The target was RelE from Sphingomonas, the toxin of a toxin–antitoxin addiction module. The site lay along a helix bearing acidic and nonpolar side chains, and extended onto nearby strands and the target's C-terminal region.

Target sequence: MRAIRWSREARADLTEIDDCYRPLNADYARRIGRKAIAASGFLALHPGAGELLPDRLIRKWRVAGTPYLILYRVEGSNLRVVRLIHAARDWTNFV

The binder was a nanobody that began as: DVQLQASGGGSVQAGGSLRLSCVASQNISSFLGMGWYRQVPGSQRERVALIAGDKTAYAGSVEGRFTISRDNAKNSIYLQMNNLKPEDSAVYYCRAFGHGSYWGQGTQVTVSS

Structures and outcomes alike were computed, with no assay behind any verdict. Numbering is sequential along each chain, not by an antibody scheme. Each round made substitutions in the reference, the best design so far, and was judged against it.

Round 1 tried p.Phe97Leu/p.Gly98Arg in CDR3. Phe97 had rested against target Glu16, Asp19 and Cys20, while Gly98 made a backbone hydrogen bond to that same glutamate. Bottom line on the pair: far poorer predicted binding. The variant could not be placed reliably on the target. Losing a broad ring or crowding the glycine position could each have unsettled the loop, but the two effects were not separated.

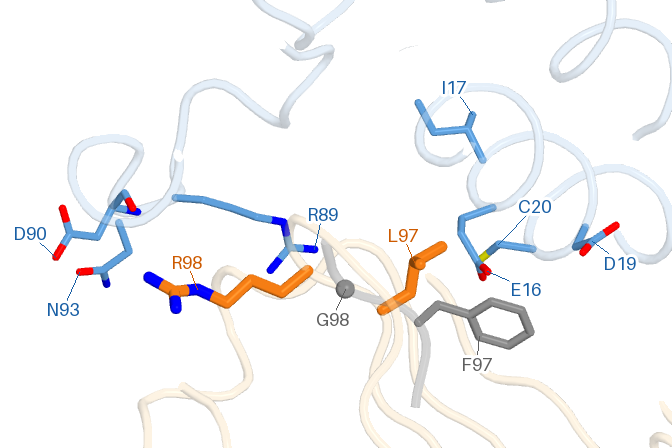
Close-up of p.Phe97Leu/p.Gly98Arg, with old side chains in gray, new ones in orange and target residues, including Glu16, Asp19, Cys20 and Arg89, in blue. Here and below, any dashes link polar atoms that lie close in one sampled model; only those that persist from model to model count as bonds in the text.

Round 2 made p.Tyr102Val in CDR3, where the tyrosine had only grazed target Phe94. Afterward, the binder was predicted to hold on about as tightly as the reference, which stayed in place. Valine found no lasting contact. Elsewhere, binder Leu32 traded target His86 for Cys20, and binder Gly98 gained a backbone hydrogen bond to target Arg89. Position 102 seemed too peripheral for its ring to matter much.

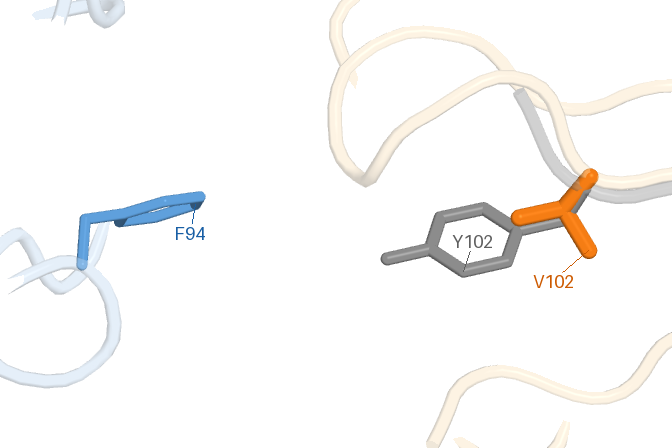
The substitution p.Tyr102Val beside target Phe94.

Round 3 combined p.Leu32Lys/p.His99Phe. Leu32 in CDR1 had nestled against target Ile17, Tyr68 and His86. His99 in CDR3 had lain against target Ile85 and Phe94, with a backbone hydrogen bond to Arg83. With both substitutions, the binder was expected to bind much less tightly. No dependable pose emerged. A charge in a largely nonpolar patch was one plausible cost, and the loss of histidine's polar atoms another.

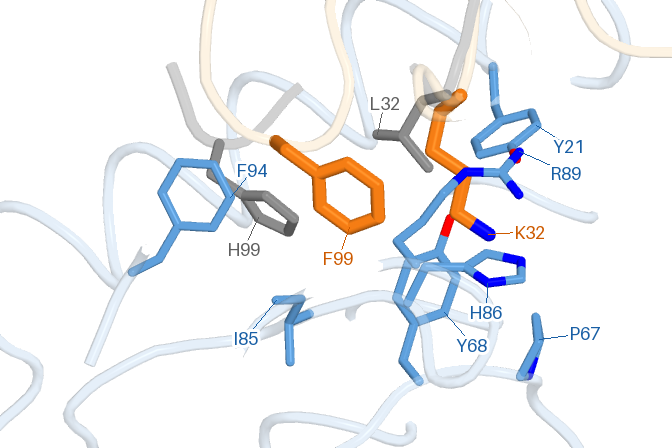
The p.Leu32Lys/p.His99Phe variant laid onto the earlier pose, near target Tyr68, Ile85, His86 and Phe94.

Round 4 tested p.Leu32Phe, enlarging the side chain that met target Ile17, Tyr68 and His86. In a word, the prediction was neutral, and leucine stayed. The ring kept target Ile17 and Tyr68 and reached Glu16 and Cys20. Binder Ser30 and Leu50 gained packing, but binder Ala57 lost target Pro23, binder Arg95 lost its salt bridge to target Asp19, and binder Ser101 lost its backbone hydrogen bond to target Glu16. Gains and losses apparently cancelled.

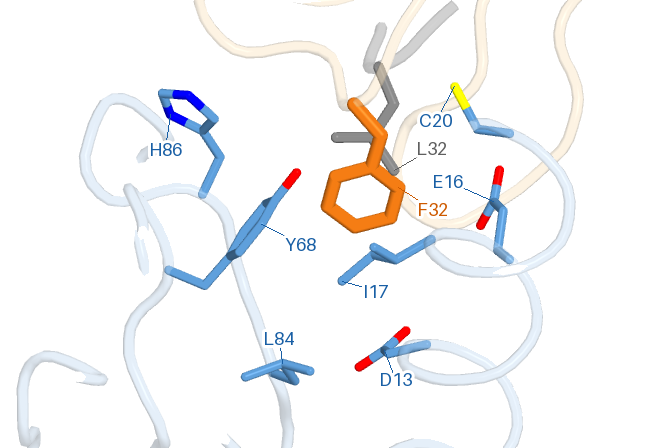
The substitution p.Leu32Phe among target Glu16, Ile17, Cys20, Tyr68 and His86.

Round 5 introduced p.Ser29Asn/p.Gly33Glu in CDR1. Ser29 had brushed target Arg89, and Gly33 had just reached target Cys20. Bottom line on these substitutions: much poorer computed binding. The binder's placement became uncertain. Glutamate may have lacked room where glycine had been, or been repelled by the acidic helix, though the asparagine could also have contributed.

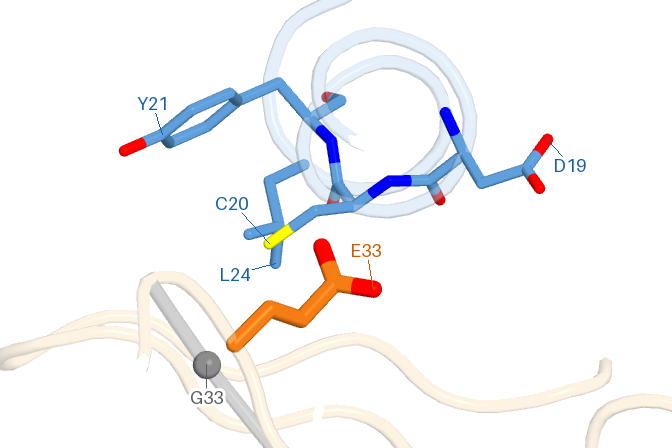
The variant carrying p.Gly33Glu laid onto the earlier pose, with target Asp19, Cys20, Tyr21 and Leu24.

Round 6 made p.Phe97Gln, replacing the ring that covered target Glu16, Asp19 and Cys20 with an amide. After this substitution, the modelled binder held on more loosely than the reference. Its contacts could not be assigned with confidence. A flexible polar chain probably could not supply the flat surface that phenylalanine laid on the helix.

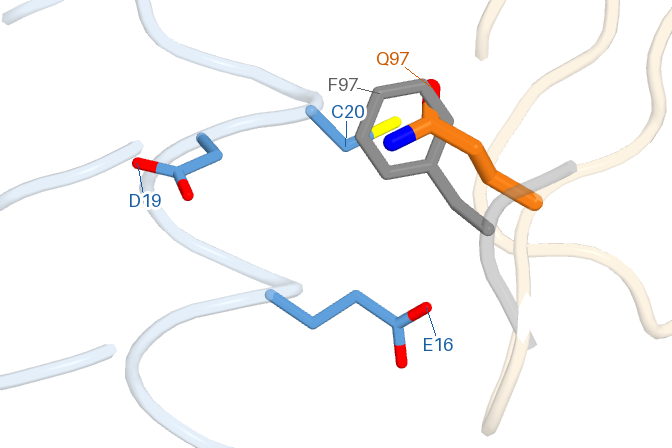
The substitution p.Phe97Gln facing target Glu16, Asp19 and Cys20.

Round 7 tried p.Phe97Ile, exchanging the same helix-covering ring for a branched nonpolar side chain. With isoleucine, the binder was expected to bind less tightly. Again there was no trustworthy pose. Hydrophobicity alone seemed insufficient here, suggesting that the ring's shape and reach mattered too.

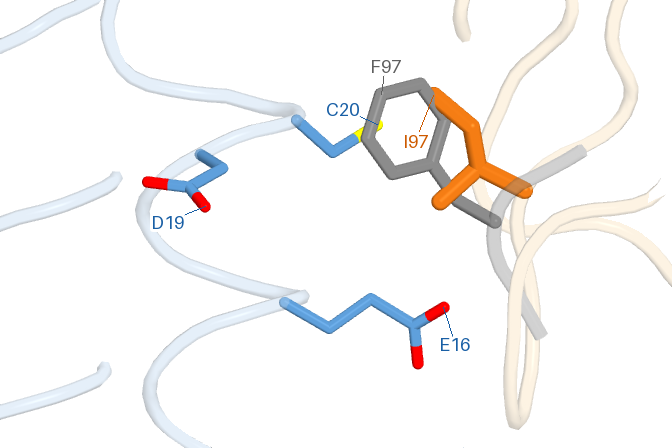
The substitution p.Phe97Ile facing target Glu16, Asp19 and Cys20.

Round 8 paired p.Leu32Pro/p.His99Asn. The leucine had touched target Ile17, Tyr68 and His86, and the histidine target Arg83, Ile85 and Phe94. Summed up in a word, the prediction was worse. The complex had no well-defined arrangement. Proline might have distorted CDR1, and asparagine might have been too short to replace histidine, but neither was tested alone.

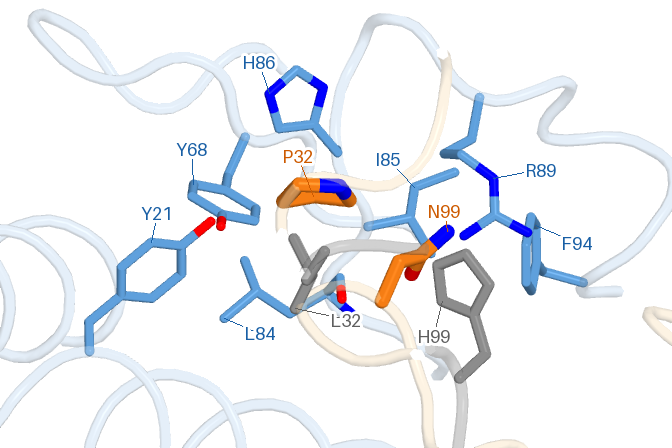
The substitutions p.Leu32Pro/p.His99Asn near target Tyr68, Ile85, His86 and Phe94.

Round 9 made p.Ala52Lys in CDR2, where alanine had lightly touched target Cys20 and Leu24. Bottom line on lysine: far poorer predicted binding. No reliable binding geometry remained. A long, charged side chain probably fitted badly against this nonpolar stretch of helix, where it would have had to shed water without an acidic partner.

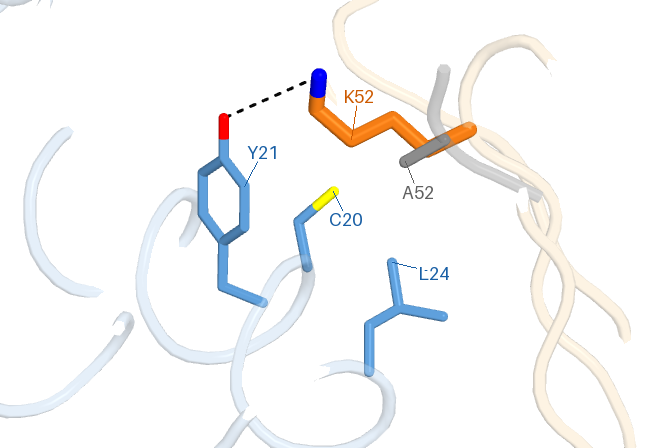
The substitution p.Ala52Lys beside target Cys20, Tyr21 and Leu24.

Round 10 tested p.Leu32Phe/p.His99Arg, altering the leucine beside target Ile17 and Tyr68 and the histidine beside target Ile85 and Phe94. Afterward, the binder was predicted to grip more loosely than the reference. Its pose was unresolved. Because p.Leu32Phe alone had been neutral, arginine was the likelier cause, perhaps through its length or its positive charge near target Arg83 and Arg89.

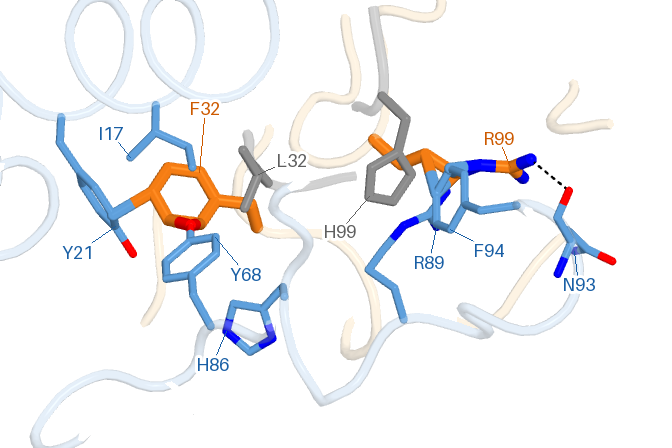
The substitutions p.Leu32Phe/p.His99Arg with target Ile17, Tyr68, Arg89 and Phe94.

Round 11 introduced p.Gly100Pro in CDR3, where glycine had made a backbone hydrogen bond to target Glu16. With proline, the binder was expected to bind more tightly, and this design became the reference. Proline, which has no backbone NH to donate, only skimmed target Glu16 and Arg83. However, neighboring binder His99 gained a backbone hydrogen bond to target Glu16, plus packing and a hydrogen bond with target Asp13. Binder Leu32 lost target His86. Proline's restricted backbone may have held the loop in a shape that presented His99 better.

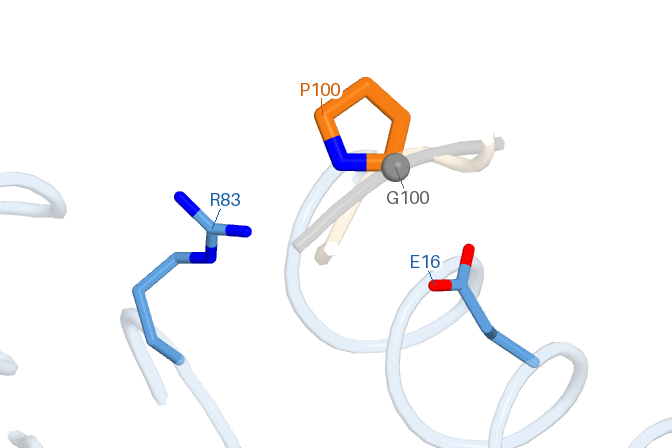
The substitution p.Gly100Pro near target Glu16 and Arg83.

Round 12 made p.Phe97Trp in the new reference, enlarging the ring over target Glu16, Asp19 and Cys20. The computed verdict, in a word, was worse. Tryptophan still lay against target Glu16 and Cys20 and now hydrogen-bonded to Asp19, while binder Leu50 reached target Leu24. These contacts did not explain the decline, although it fitted a preference for phenylalanine's particular size and shape.

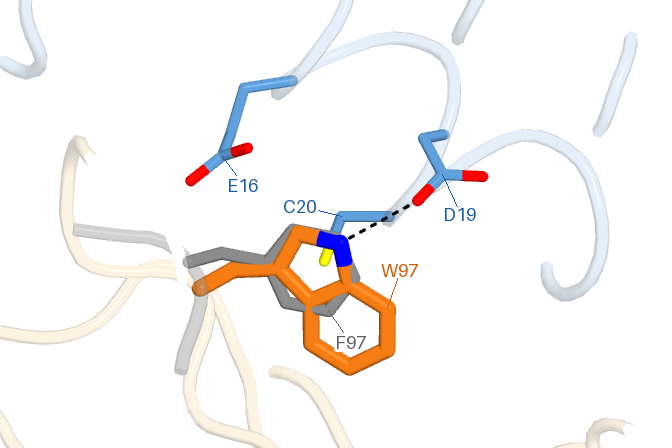
The substitution p.Phe97Trp facing target Glu16, Asp19 and Cys20.

Round 13 combined p.Leu50Val/p.Ala52Ser in CDR2. Leu50 had leaned on target Cys20 and Pro23, while Ala52 made glancing contact with target Cys20 and Leu24. Bottom line on the pair: improved predicted binding, so both joined Pro100 in the reference. Val50 sat against target Pro23 and Leu24, and Ser52 lightly met target Cys20, Tyr21 and Leu24. Compact side chains may have suited this end of the helix, but neither substitution could be credited alone.

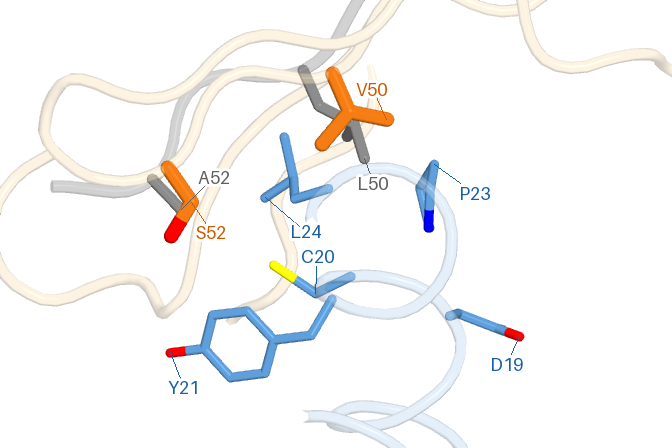
The substitutions p.Leu50Val/p.Ala52Ser with target Cys20, Tyr21, Pro23 and Leu24.

Round 14 tried p.Phe31Pro in CDR1, where phenylalanine had only marginal contact with target Arg89. After the substitution, the modelled binder held the target more loosely than the reference did. Proline made no persistent contact, and binder Ser30 lost its backbone hydrogen bond to target Arg89. Binder Arg95 and Phe97 also lost packing against target Asp19 and Glu16, respectively. Here proline's constraint probably displaced residues that did touch the target.

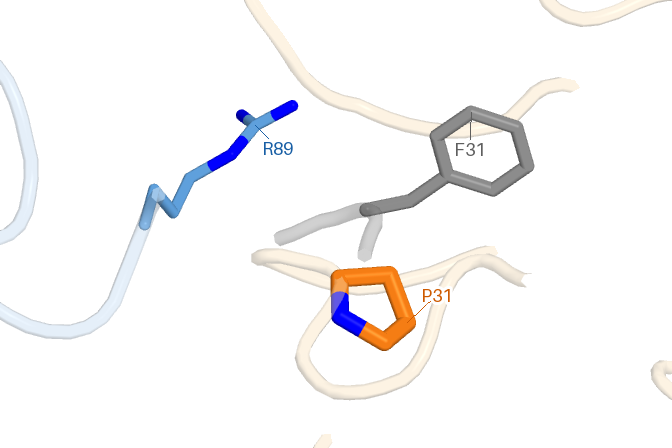
The substitution p.Phe31Pro beside target Arg89.

Round 15 tested p.Leu32Met/p.Pro100Gly, which restored the original glycine. In the reference, Leu32 rested on target Ile17 and Pro100 grazed target Glu16. With this pair, the binder was expected to bind less tightly. Methionine spread across target Ile17, Cys20 and Tyr21, and glycine brushed target Glu16 and Arg83. Binder His99 lost the very contacts with target Asp13 and Glu16 that had arrived with proline. That pointed toward the reversion, without clearing methionine.

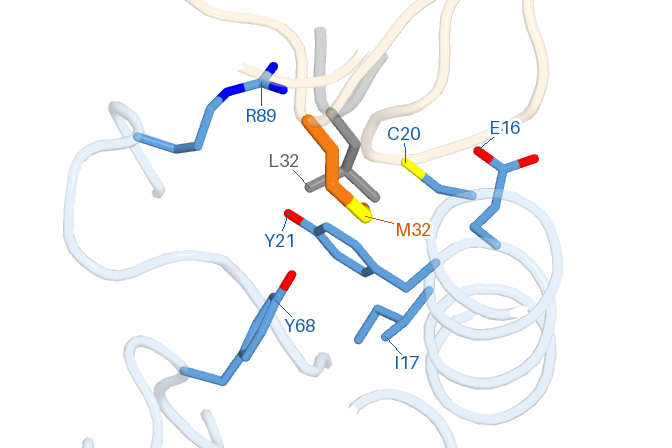
The substitution p.Leu32Met among target Ile17, Cys20, Tyr21 and Tyr68.

Round 16 paired p.Phe31Ile/p.Gly98Lys. Phe31 had skimmed target Arg89, and Gly98 had formed a backbone hydrogen bond to target Glu16. One word for the predicted result was worse. Isoleucine had no stable partner, and lysine put its positive charge close to target Arg89. Binder Phe97 lost its packing on target Glu16, and binder His99 its backbone bond to it. Repulsion and a disturbed CDR3 were plausible causes, though isoleucine's share was unknown.

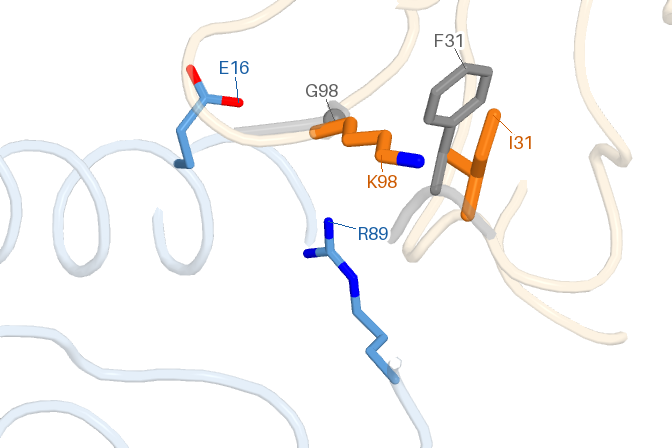
The substitutions p.Phe31Ile/p.Gly98Lys near target Glu16 and Arg89.

Round 17 made p.His99Gln. The histidine had lain against target Asp13 and Phe94, with a hydrogen bond to Asp13 and a backbone one to Glu16. Bottom line on glutamine: greatly improved predicted binding, and a new reference. Gln99 kept both bonds and the contact with target Phe94. It added hydrogen bonds to target Arg89 and the backbone of Leu84, a backbone bond to target Arg83, and packing against target Glu16. Its flexible amide, able to donate and accept at once, probably let it link the helix to the neighboring strand and loop.

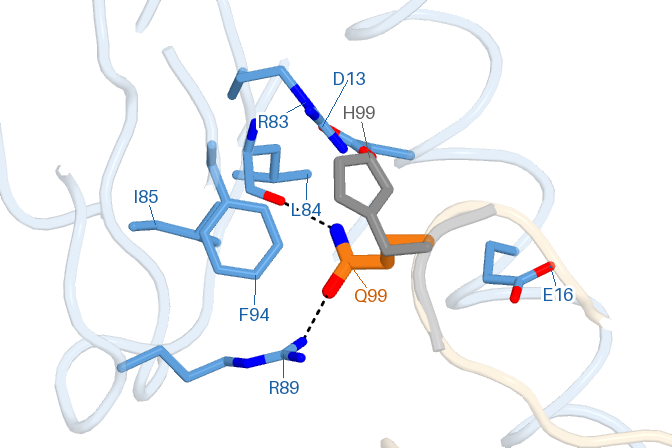
The substitution p.His99Gln among target Asp13, Glu16, Arg83, Leu84, Arg89 and Phe94.

The best design overall carried p.Leu50Val/p.Ala52Ser/p.His99Gln/p.Gly100Pro. It was predicted to bind far better than the starting nanobody, with a confidently modelled interface.

Its sequence was: DVQLQASGGGSVQAGGSLRLSCVASQNISSFLGMGWYRQVPGSQRERVAVISGDKTAYAGSVEGRFTISRDNAKNSIYLQMNNLKPEDSAVYYCRAFGQPSYWGQGTQVTVSS

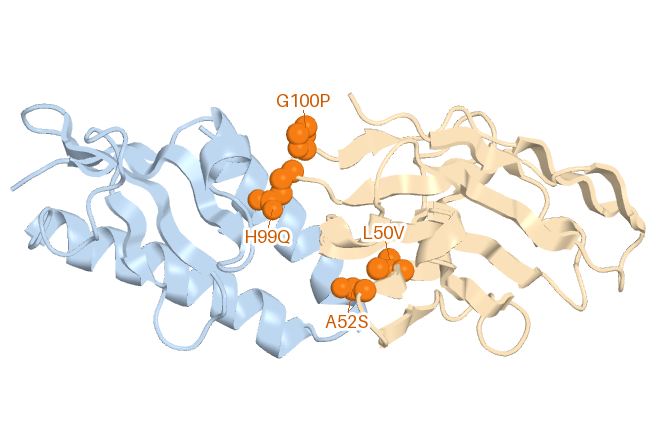
The whole final complex, with the target in pale blue, the binder in pale orange and side chains that differ from the start as orange spheres.

The predictions favored a binder whose CDR3 carried the interface around target Glu16. Binder position 97 preferred phenylalanine over glutamine, isoleucine or tryptophan. Position 99 did best with glutamine reaching several polar partners, apparently supported by proline at 100. Binder Gly98 and Ser101 supplied backbone hydrogen bonds to target Glu16, while binder Arg95, never varied, formed salt bridges with target Glu16 and Asp19.

Around that core, the predictions favored leucine or phenylalanine at binder position 32, against target Ile17, and the compact pair Val50 and Ser52 near target Pro23 and Leu24. They disfavored lysine at binder position 52 and proline at 31. Every variant that put a charge at binder position 32, 33, 98 or 99 also fared worse, although each carried a second substitution. Despite the site's many charges, the predicted gains all came from uncharged residues that seemed to fit closely, steady the loop or extend its hydrogen bonding.